Design review of a minibinder against a Cetobacterium prevent-host-death protein

A phenylalanine on a loop, surrounded largely by charged side chains, was the most distinctive residue of this site. The target was the prevent-host-death protein from Cetobacterium, possibly a single domain of it, and the binder was a helical minibinder of 86 residues.

Target sequence: MAINKISMKDYNRFIENILNELEIGKRVNLLTFKRDRKVSIIKISNEKFAVEEDGFKQKKFDDLNRHQVVKLMDKLRDIEFPRSNMLHINRK

Starting binder: SVREALFQLHKDIYEVLLKEFGSEEVEKILEEGKRALEAGEDPIEVNKRVQSKLFEVLIKKYPGSPRLYDIFKAWHSRLHDLKELQ

Modelled complex:
């Protein structure tokens, strides 16, 4: 069964897992409880990802390797989800 | 109307941020948003653009400010609600 919600205690573990599991051409969306802010990871190729920030800021990050995604998602956690206890997970 | 609510949202935020976090840079960004609304730009897009610009400026200057986060959270939440009504 696909996880559709995570505790913020599991955030880093979830990011690592999704980077292993995400298929080329697919995306995962992380949304706040109200669903008013979103950060997305898109797998472009075996070694390249994109990230989309759509919350307090609107920004797109292209041509990222796995390590860059992990670092960026940690930074975006503090920026877009500073008071979140959980996130909704949506896969497309 | 949703349009009137979006104009009022920008106005309310303009007044709060200028009073509490005002600077020449903040004022210029807020005035750009006001002029864009007066010029007929999409009020959802104007609010999003102004919010993003101000967040970039203010979060660097006041990292970890609870008041700043409260204002931006309320602004973004309200903007989202109004967008969903359209």
């Amino acid at each position: 069964m696909a996880i559709n919600k995570i505790s913020m205690k599991d955030y880093n573990r979830f990011i690592e897992n999704i980077l292993n599991e995400l298929e080329i051409g697919k995306r995962v969306n992380l949304l706040t409880f109200k669903r008013d802010r979103k950060v997305s990871i898109i797998k472009i190729s075996n070694e390249k990802f994109a990230v989309e920030e759509d919350g307090f800021k609107q920004k797109k990050f292209d041509d990222l390797n796995r390590h860059q995604v992990v670092k960026l998602m940690d930074k975006l956690r503090d920026i877009e989800f500073p008071r979140s206890n959980m996130l909704h997970i949506n896969r497309k | 109307s949703v349009r009137e609510a979006l104009f009022q949202l920008h106005k309310d935020i303009y007044e709060v941020l200028l009073k509490e976090f005002g600077s020449e840079e903040v004022e210029k960004i807020l005035e750009e948003g006001k002029r864009a609304l007066e010029a007929g730009e999409d009020p959802i897009e104007v609010n999003k653009r102004v919010q993003s610009k101000l967040f970039e400026v203010l979060i660097k200057k006041y990292p970890g400010s609870p008041r700043l986060y409260d204002i931006f959270k309320a602004w973004h939440s309200r903007l989202h609600d109004l967008k969903e009504l359209q």

Nothing was measured in a lab: every structure was computed, and each effect was judged by how a prediction model rated the interface.

The starting binder met the target with helices 3 and 4. Binder F55, F72 and H76 gathered around that phenylalanine, target F56. From helix 3, K48 lay against target Q58 and E56 formed a salt bridge with target K57. Helix 4 ran from target R83, paired with binder D70, to target K34, held by binder S77 and D81. Each trial was made on the best design so far, called the template, and compared with it. Mutations always refer to binder positions.

Trial 1. S52->T, in helix 3, was predicted to be neutral. The serine had only grazed target F56, K57 and Q58, whereas the threonine made a hydrogen bond to Q58. A new bond at the surface need not bring a net gain, since both partners give up bonds to water to form it. The template kept its serine.

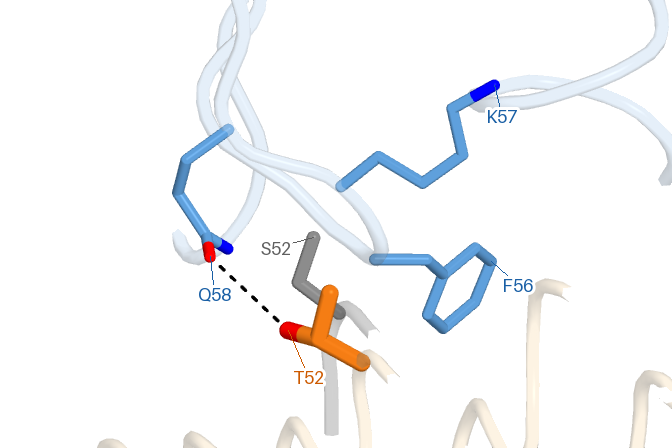
S52->T near target F56, K57 and Q58, with the old side chain in gray, the new one in orange and the target's residues in blue. These views use one predicted model apiece and draw its polar contacts as dashes; the text goes by what most predictions agree on, which may be fewer bonds.

Trial 2. S77->Y, in helix 4, ranked far lower and was dropped. The serine had been hydrogen-bonded to target K34, and with tyrosine the model could no longer place the binder with confidence. Tyrosine also has a hydroxyl, but carries it at the end of a large ring, which may have been too much to fit beside the target loop.

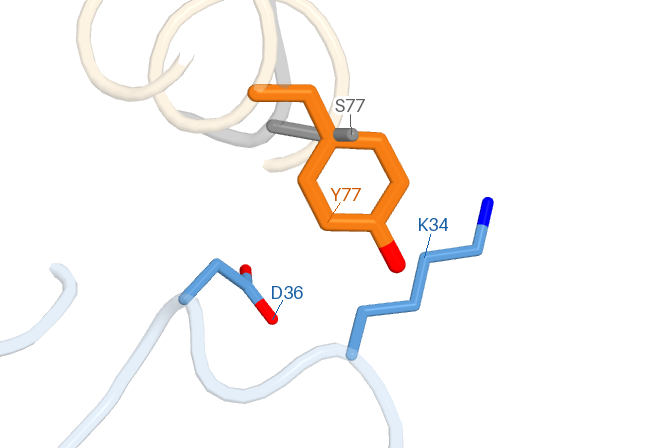
S77->Y beside target K34 and D36.

Trial 3. With S77->N, predicted binding was much weaker. Again no reliable complex emerged to show what replaced the serine's bond to target K34. Asparagine is polar and only modestly larger, so the position seemed to need serine's particular size or hydroxyl geometry, beyond polarity alone. S77 stayed.

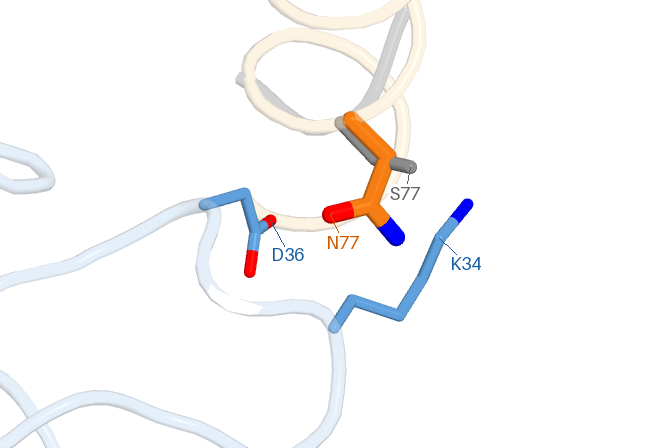
S77->N beside target K34 and D36.

Trial 4. S52->N/Y69->E ranked about level with the template and was not adopted. In helix 3, N52 leaned on target K57 and hydrogen-bonded to the backbone of Q58. In helix 4, position 69 traded the tyrosine's contact with target P82 for contact with F56 and a salt bridge to R83. Binder Q51 gained hydrogen bonds to the target, but D70 lost its own bridge to R83, F72 came away from target F56, H76 lost some contact with target D36, and K73 sat near the like charge of target R37. Gains and losses may simply have cancelled.

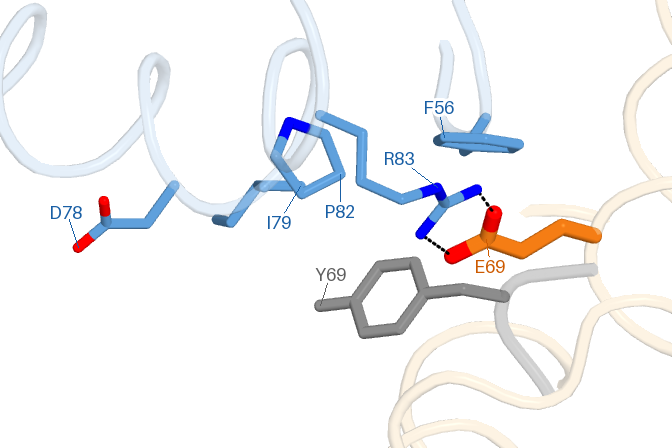
Y69->E among target F56, I79, P82 and R83.

Trial 5. K48->H/H80->G was predicted to be strongly deleterious, so the template stood. K48 in helix 3 had rested against target Q58, and H80 in helix 4 against target D36; the variant had no dependable placement. Histidine lacks lysine's reach and steady charge, while glycine removes a side chain and tends to destabilize helices. Either change could have been responsible.

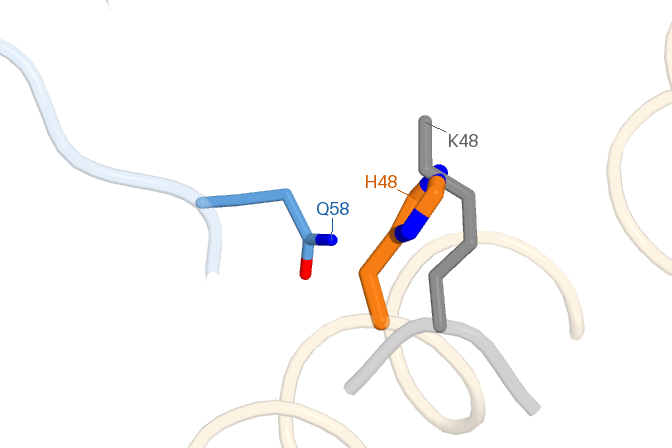
K48->H next to target Q58.

Trial 6. P66->D, near the start of helix 4, was predicted to bind more tightly and became the template. The proline had reached target R83 only through a backbone hydrogen bond, while the aspartate formed a salt bridge with it. An arginine can engage several carboxylates, so this probably reinforced the pairing already made by binder D70. Aspartate also generally suits the first turn of a helix.

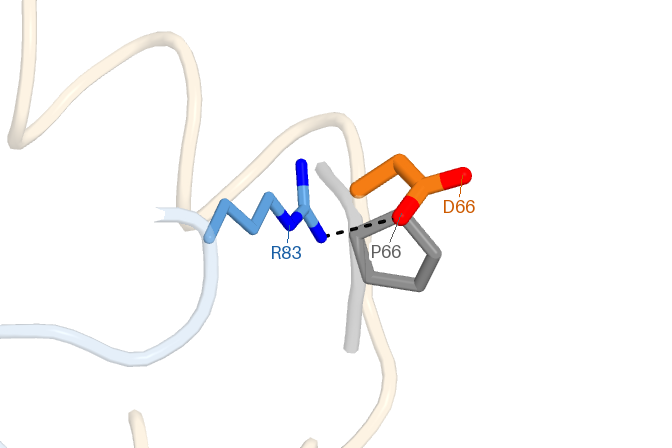
P66->D next to target R83.

Trial 7. Computed binding went down sharply with E56->W, in helix 3, and the mutation was discarded. The glutamate had lain along target K57 and formed a salt bridge with it. The tryptophan variant could not be docked convincingly, so its contacts were unknown. Loss of the negative charge, the bulk of the ring, or both were plausible causes.

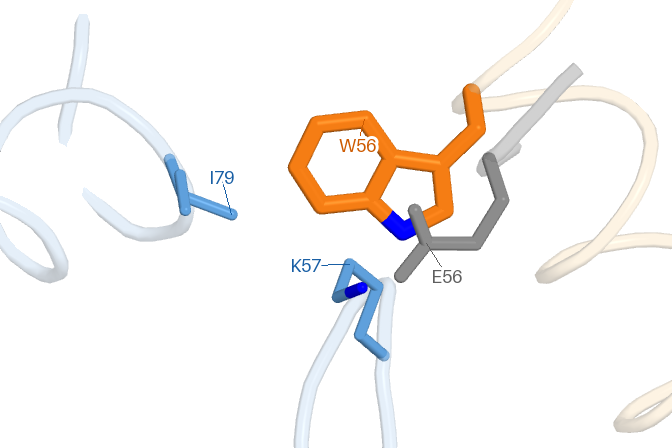
E56->W near target K57 and I79.

Trial 8. Y69->H/S77->K, both in helix 4, ranked far below the template, which was retained. In that template Y69 touched target F56, P82 and R83, but histidine kept only F56. K77 made no lasting contact where serine had bonded to target K34, and it brought a positive charge toward that lysine. Binder H76 also lost packing against target D36, R37 and F56, and new hydrogen bonds from binder Q51 did not make up the difference. The result fitted the earlier sensitivity of position 77, though it could not be assigned to either mutation.

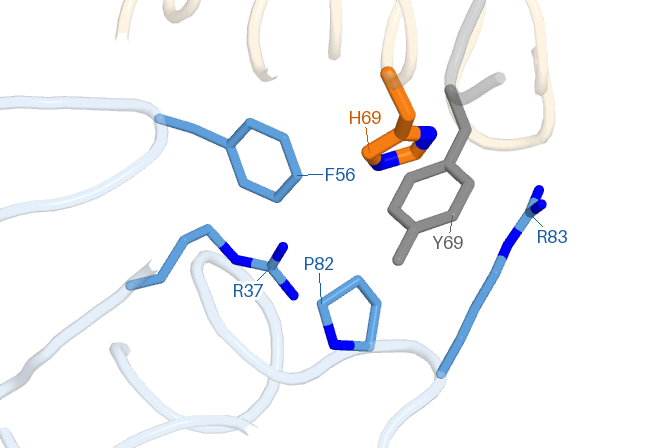
Y69->H among target R37, F56, P82 and R83.

Trial 9. Y69->Q was predicted to be deleterious and was set aside. Glutamine stayed against target R83 but gave up the tyrosine's contacts with F56 and P82. A broad aromatic face suits both a proline ring and a phenylalanine, and an amide probably could not replace it. The glutamate in trial 4 may have been tolerated because it offered a salt bridge in exchange, or because of the accompanying mutation.

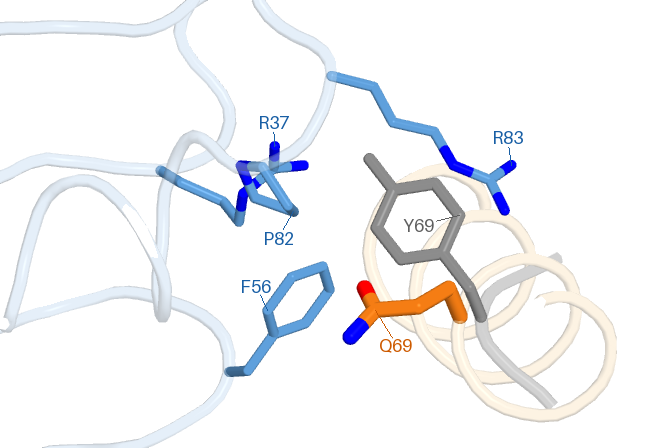
Y69->Q among target R37, F56, P82 and R83.

Trial 10. H76->S, in helix 4, made predicted binding much stronger, and this design took over as the template. The histidine had looked well connected, hydrogen-bonding to the backbone of target D36 and G55 and pressing against D36, R37, G55 and F56. Serine merely brushed those residues. The new contacts appeared on helix 3, where K48 formed a salt bridge with target D54, Q51 settled against target F56, and S52 against target K57. The histidine may have acted as a wedge, with its removal letting the rest of the binder seat better.

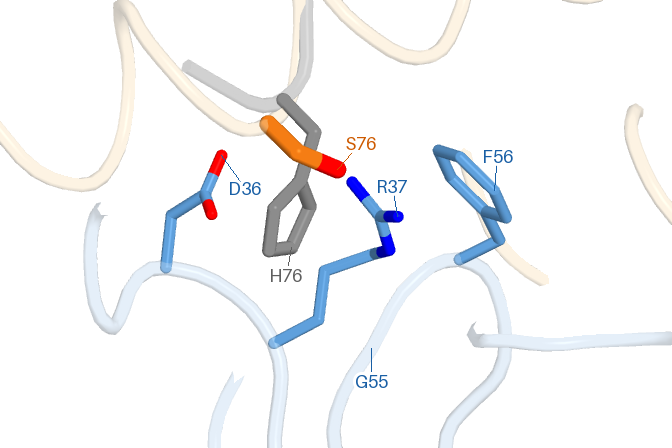
H76->S facing target D36, R37, G55 and F56.

Trial 11. E56->D/F72->H was predicted to bind far more weakly and went no further. Binder E56 had paired with target K57, and F72 in helix 4 had lain against target F56. The model found no trustworthy arrangement for the variant. Aspartate kept the charge on a shorter side chain, while histidine put a polar ring into a hydrophobic contact, and this trial alone could not separate their effects.

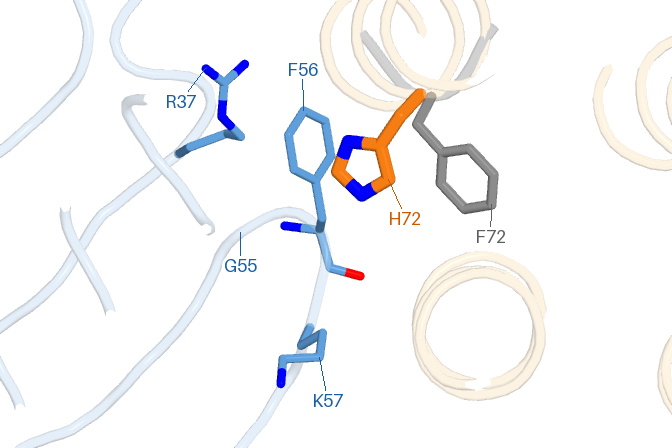
F72->H near target R37, G55, F56 and K57, with the variant laid onto the earlier design's pose.

Trial 12. S76->F ranked much lower, and the serine was kept. The ring made firm contact with target G55 and F56, which serine had hardly reached. On helix 3, however, Q51 left target F56, and S52 lost its contacts with target K57 and the Q58 backbone, bonding instead to the F56 backbone and elsewhere on Q58. As with histidine, a ring at position 76 seemed to make local contacts at the expense of the neighboring helix.

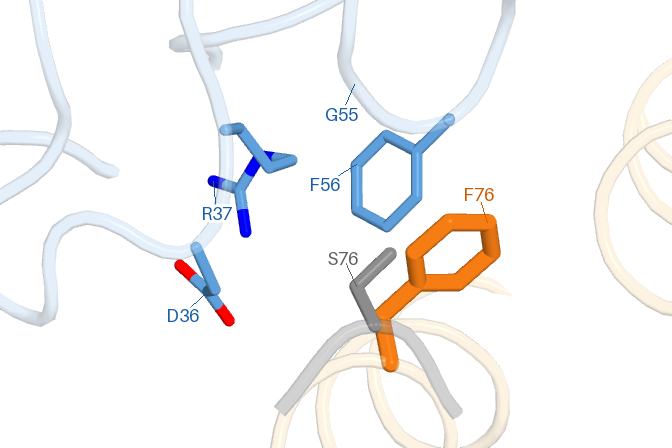
S76->F facing target D36, R37, G55 and F56.

Trial 13. K73->F/S76->L, both in helix 4, was predicted to be highly deleterious and was not carried forward. The original side chains had only skimmed the region of target D36, R37 and F56. In the variant the binder shifted, putting F73 against target F61, L64, Q68, K71, L72 and K75, with L76 loosely near K60 and D62 to L64. Binder S52 lost its hold on target K57 and Q58, and Y69 left target F56. The added hydrophobic bulk may have fitted poorly at the original site, and the new patch was evidently no substitute.

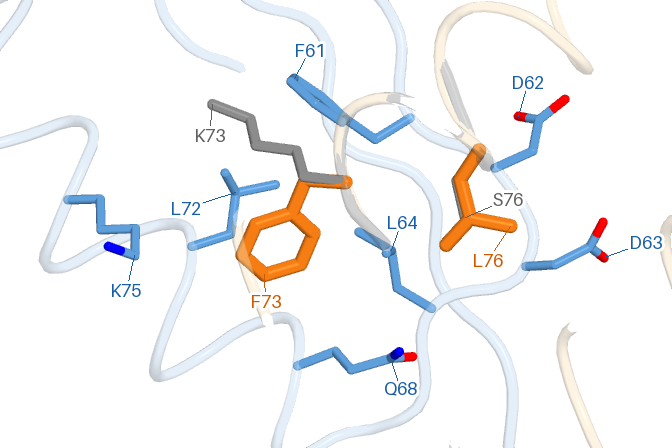
K73->F/S76->L near target F61, L64, Q68, L72 and K75, with the old binder laid onto the new pose.

Trial 14. K28->R, in helix 2, left predicted binding essentially unchanged. Neither side chain had a persistent contact with the target, and the charge was conserved, so little effect was to be expected. The template kept its lysine.

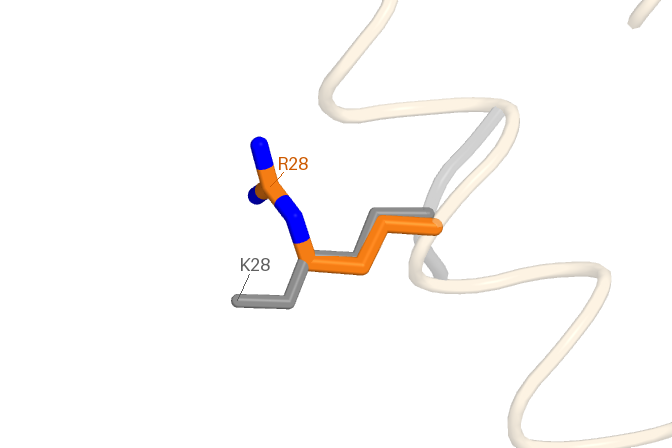
K28->R, with no target residue close enough to be drawn.

Trial 15. Computed binding went down with S76->V, though less steeply than with phenylalanine. Valine fitted against target D36, R37 and F56, and binder K73 gained contact with F56. Binder Q51 exchanged its packing against that residue for a hydrogen bond to its backbone, while S52 lost target K57 and Y69 lost target R83. Even a small branched side chain appeared to disturb the seating that serine allowed, so S76 remained.

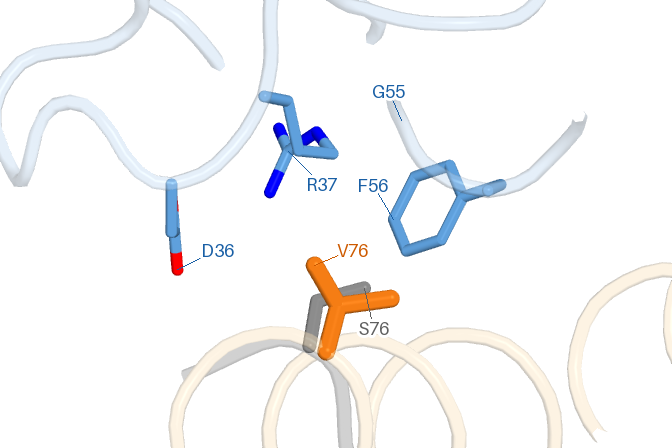
S76->V facing target D36, R37, G55 and F56.

Trial 16. Q51->Y/E56->Q, both in helix 3, ranked far lower and was rejected. Tyrosine made only glancing contact with target F56, where glutamine had sat closely. Binder Q56 still lay along target K57 but had no charge for a salt bridge. Binder S52 also lost K57 and S77 lost its bond to target K34, although S76 gained one to target D36. The missing charge was a plausible contributor, as in trial 7, but the tyrosine could have mattered as well.

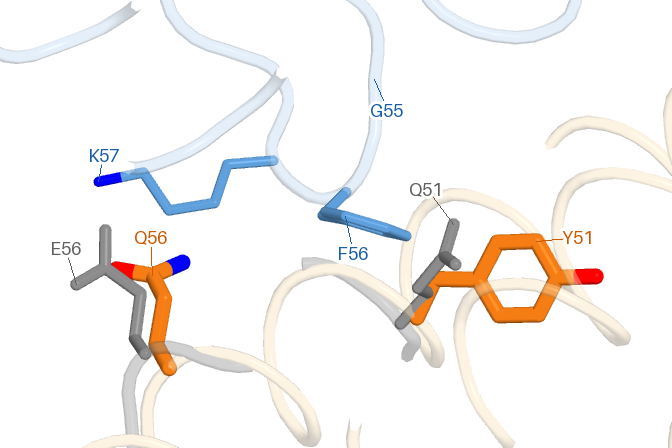
Q51->Y/E56->Q near target G55, F56 and K57.

Trial 17. F72->Y, in helix 4, was predicted to weaken binding greatly, and the phenylalanine stayed. It had been in contact with target F56, and adding just a hydroxyl left the model unsure where the binder belonged. The position may have had no room for that group or no hydrogen-bond partner for it. A need for a nonpolar ring would also fit the histidine result in trial 11.

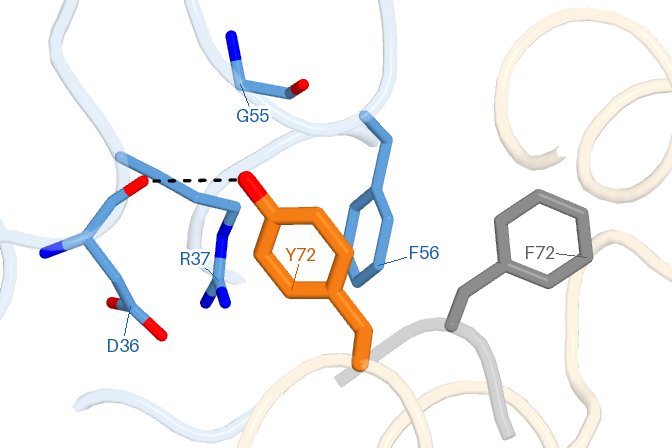
F72->Y near target D36, R37, G55 and F56.

Trial 18. V57->I/K73->E was predicted to be beneficial, and both mutations entered the template. Binder position 57, in helix 3, made no sustained target contact with either side chain. In helix 4, K73 had hovered at the edge of target D36, R37 and F56, whereas E73 lay against F56 and formed a salt bridge with R83. Binder S76 drew closer to target R37, and Y69 lost contact with target F56. Reversing a positive charge near the target's arginines was the likelier explanation, but an effect of the isoleucine within the binder could not be excluded.

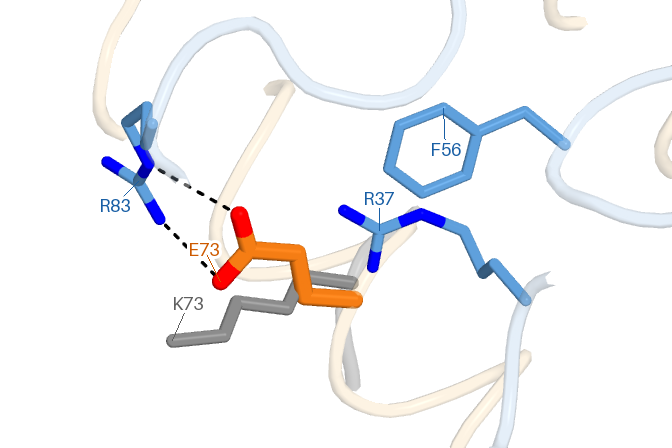
K73->E among target R37, F56 and R83.

Trial 19. A36->S/E56->D was predicted to be neutral, leaving the template as it was. Binder position 36, in helix 2, had no regular contact with the target before or after. In helix 3, D56 preserved both the packing and the salt bridge with target K57, although binder S52 lost its bond to the backbone of target Q58. Charge thus seemed to matter more than length at position 56. This also pointed to F72->H as the main problem in trial 11, with the caution that the templates differed.

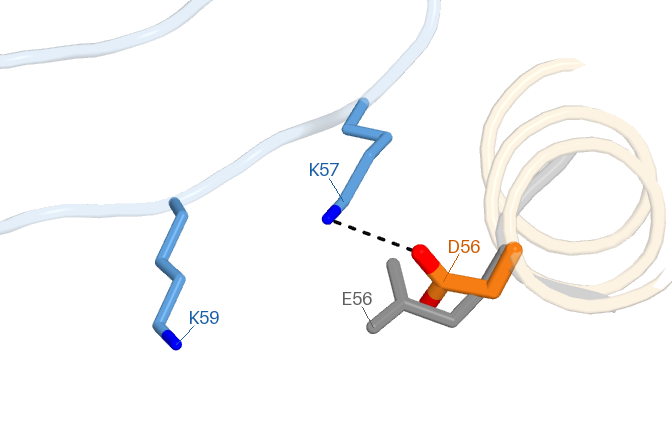
E56->D near target K57 and K59.

The best design overall came from trial 18 and carried V57->I/P66->D/K73->E/H76->S. It ranked far higher than the starting binder, and its interface was predicted with confidence.

Final binder: SVREALFQLHKDIYEVLLKEFGSEEVEKILEEGKRALEAGEDPIEVNKRVQSKLFEILIKKYPGSDRLYDIFEAWSSRLHDLKELQ

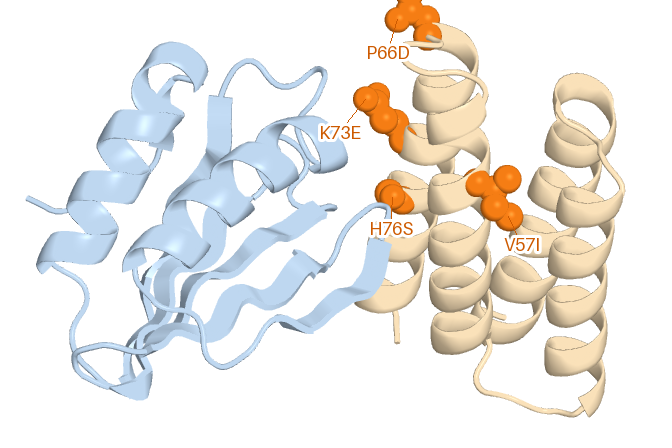
The whole final complex, with the target in pale blue, the binder in pale orange and the side chains that differ from the start as orange spheres.

Taken together, the predictions favored a binder that enclosed target F56 without crowding it and matched the surrounding charges. Binder Q51, F55, F72 and E73 surrounded that ring, and position 72 preferred phenylalanine even to tyrosine. Position 76 did best with a small serine; histidine, phenylalanine and valine all made more local contact and ranked below it.

Target R83 favored acidic partners, supplied by binder D66, D70 and E73, with the aromatic Y69 lying against it and target P82. Target K57 favored an acid at binder position 56, with either glutamate or aspartate serving, and binder K48 paired with target D54. Binder position 52 tolerated small polar alternatives. At the target loop from K34 to D36, the predictions favored keeping binder S77, alongside H80 and D81, although H80 was never mutated alone and F55, D70 and D81 were not mutated at all. The changes to avoid, by these predictions, were larger side chains at binder positions 76 and 77, polar rings at 72, glutamine at 69 and loss of the negative charge at 56.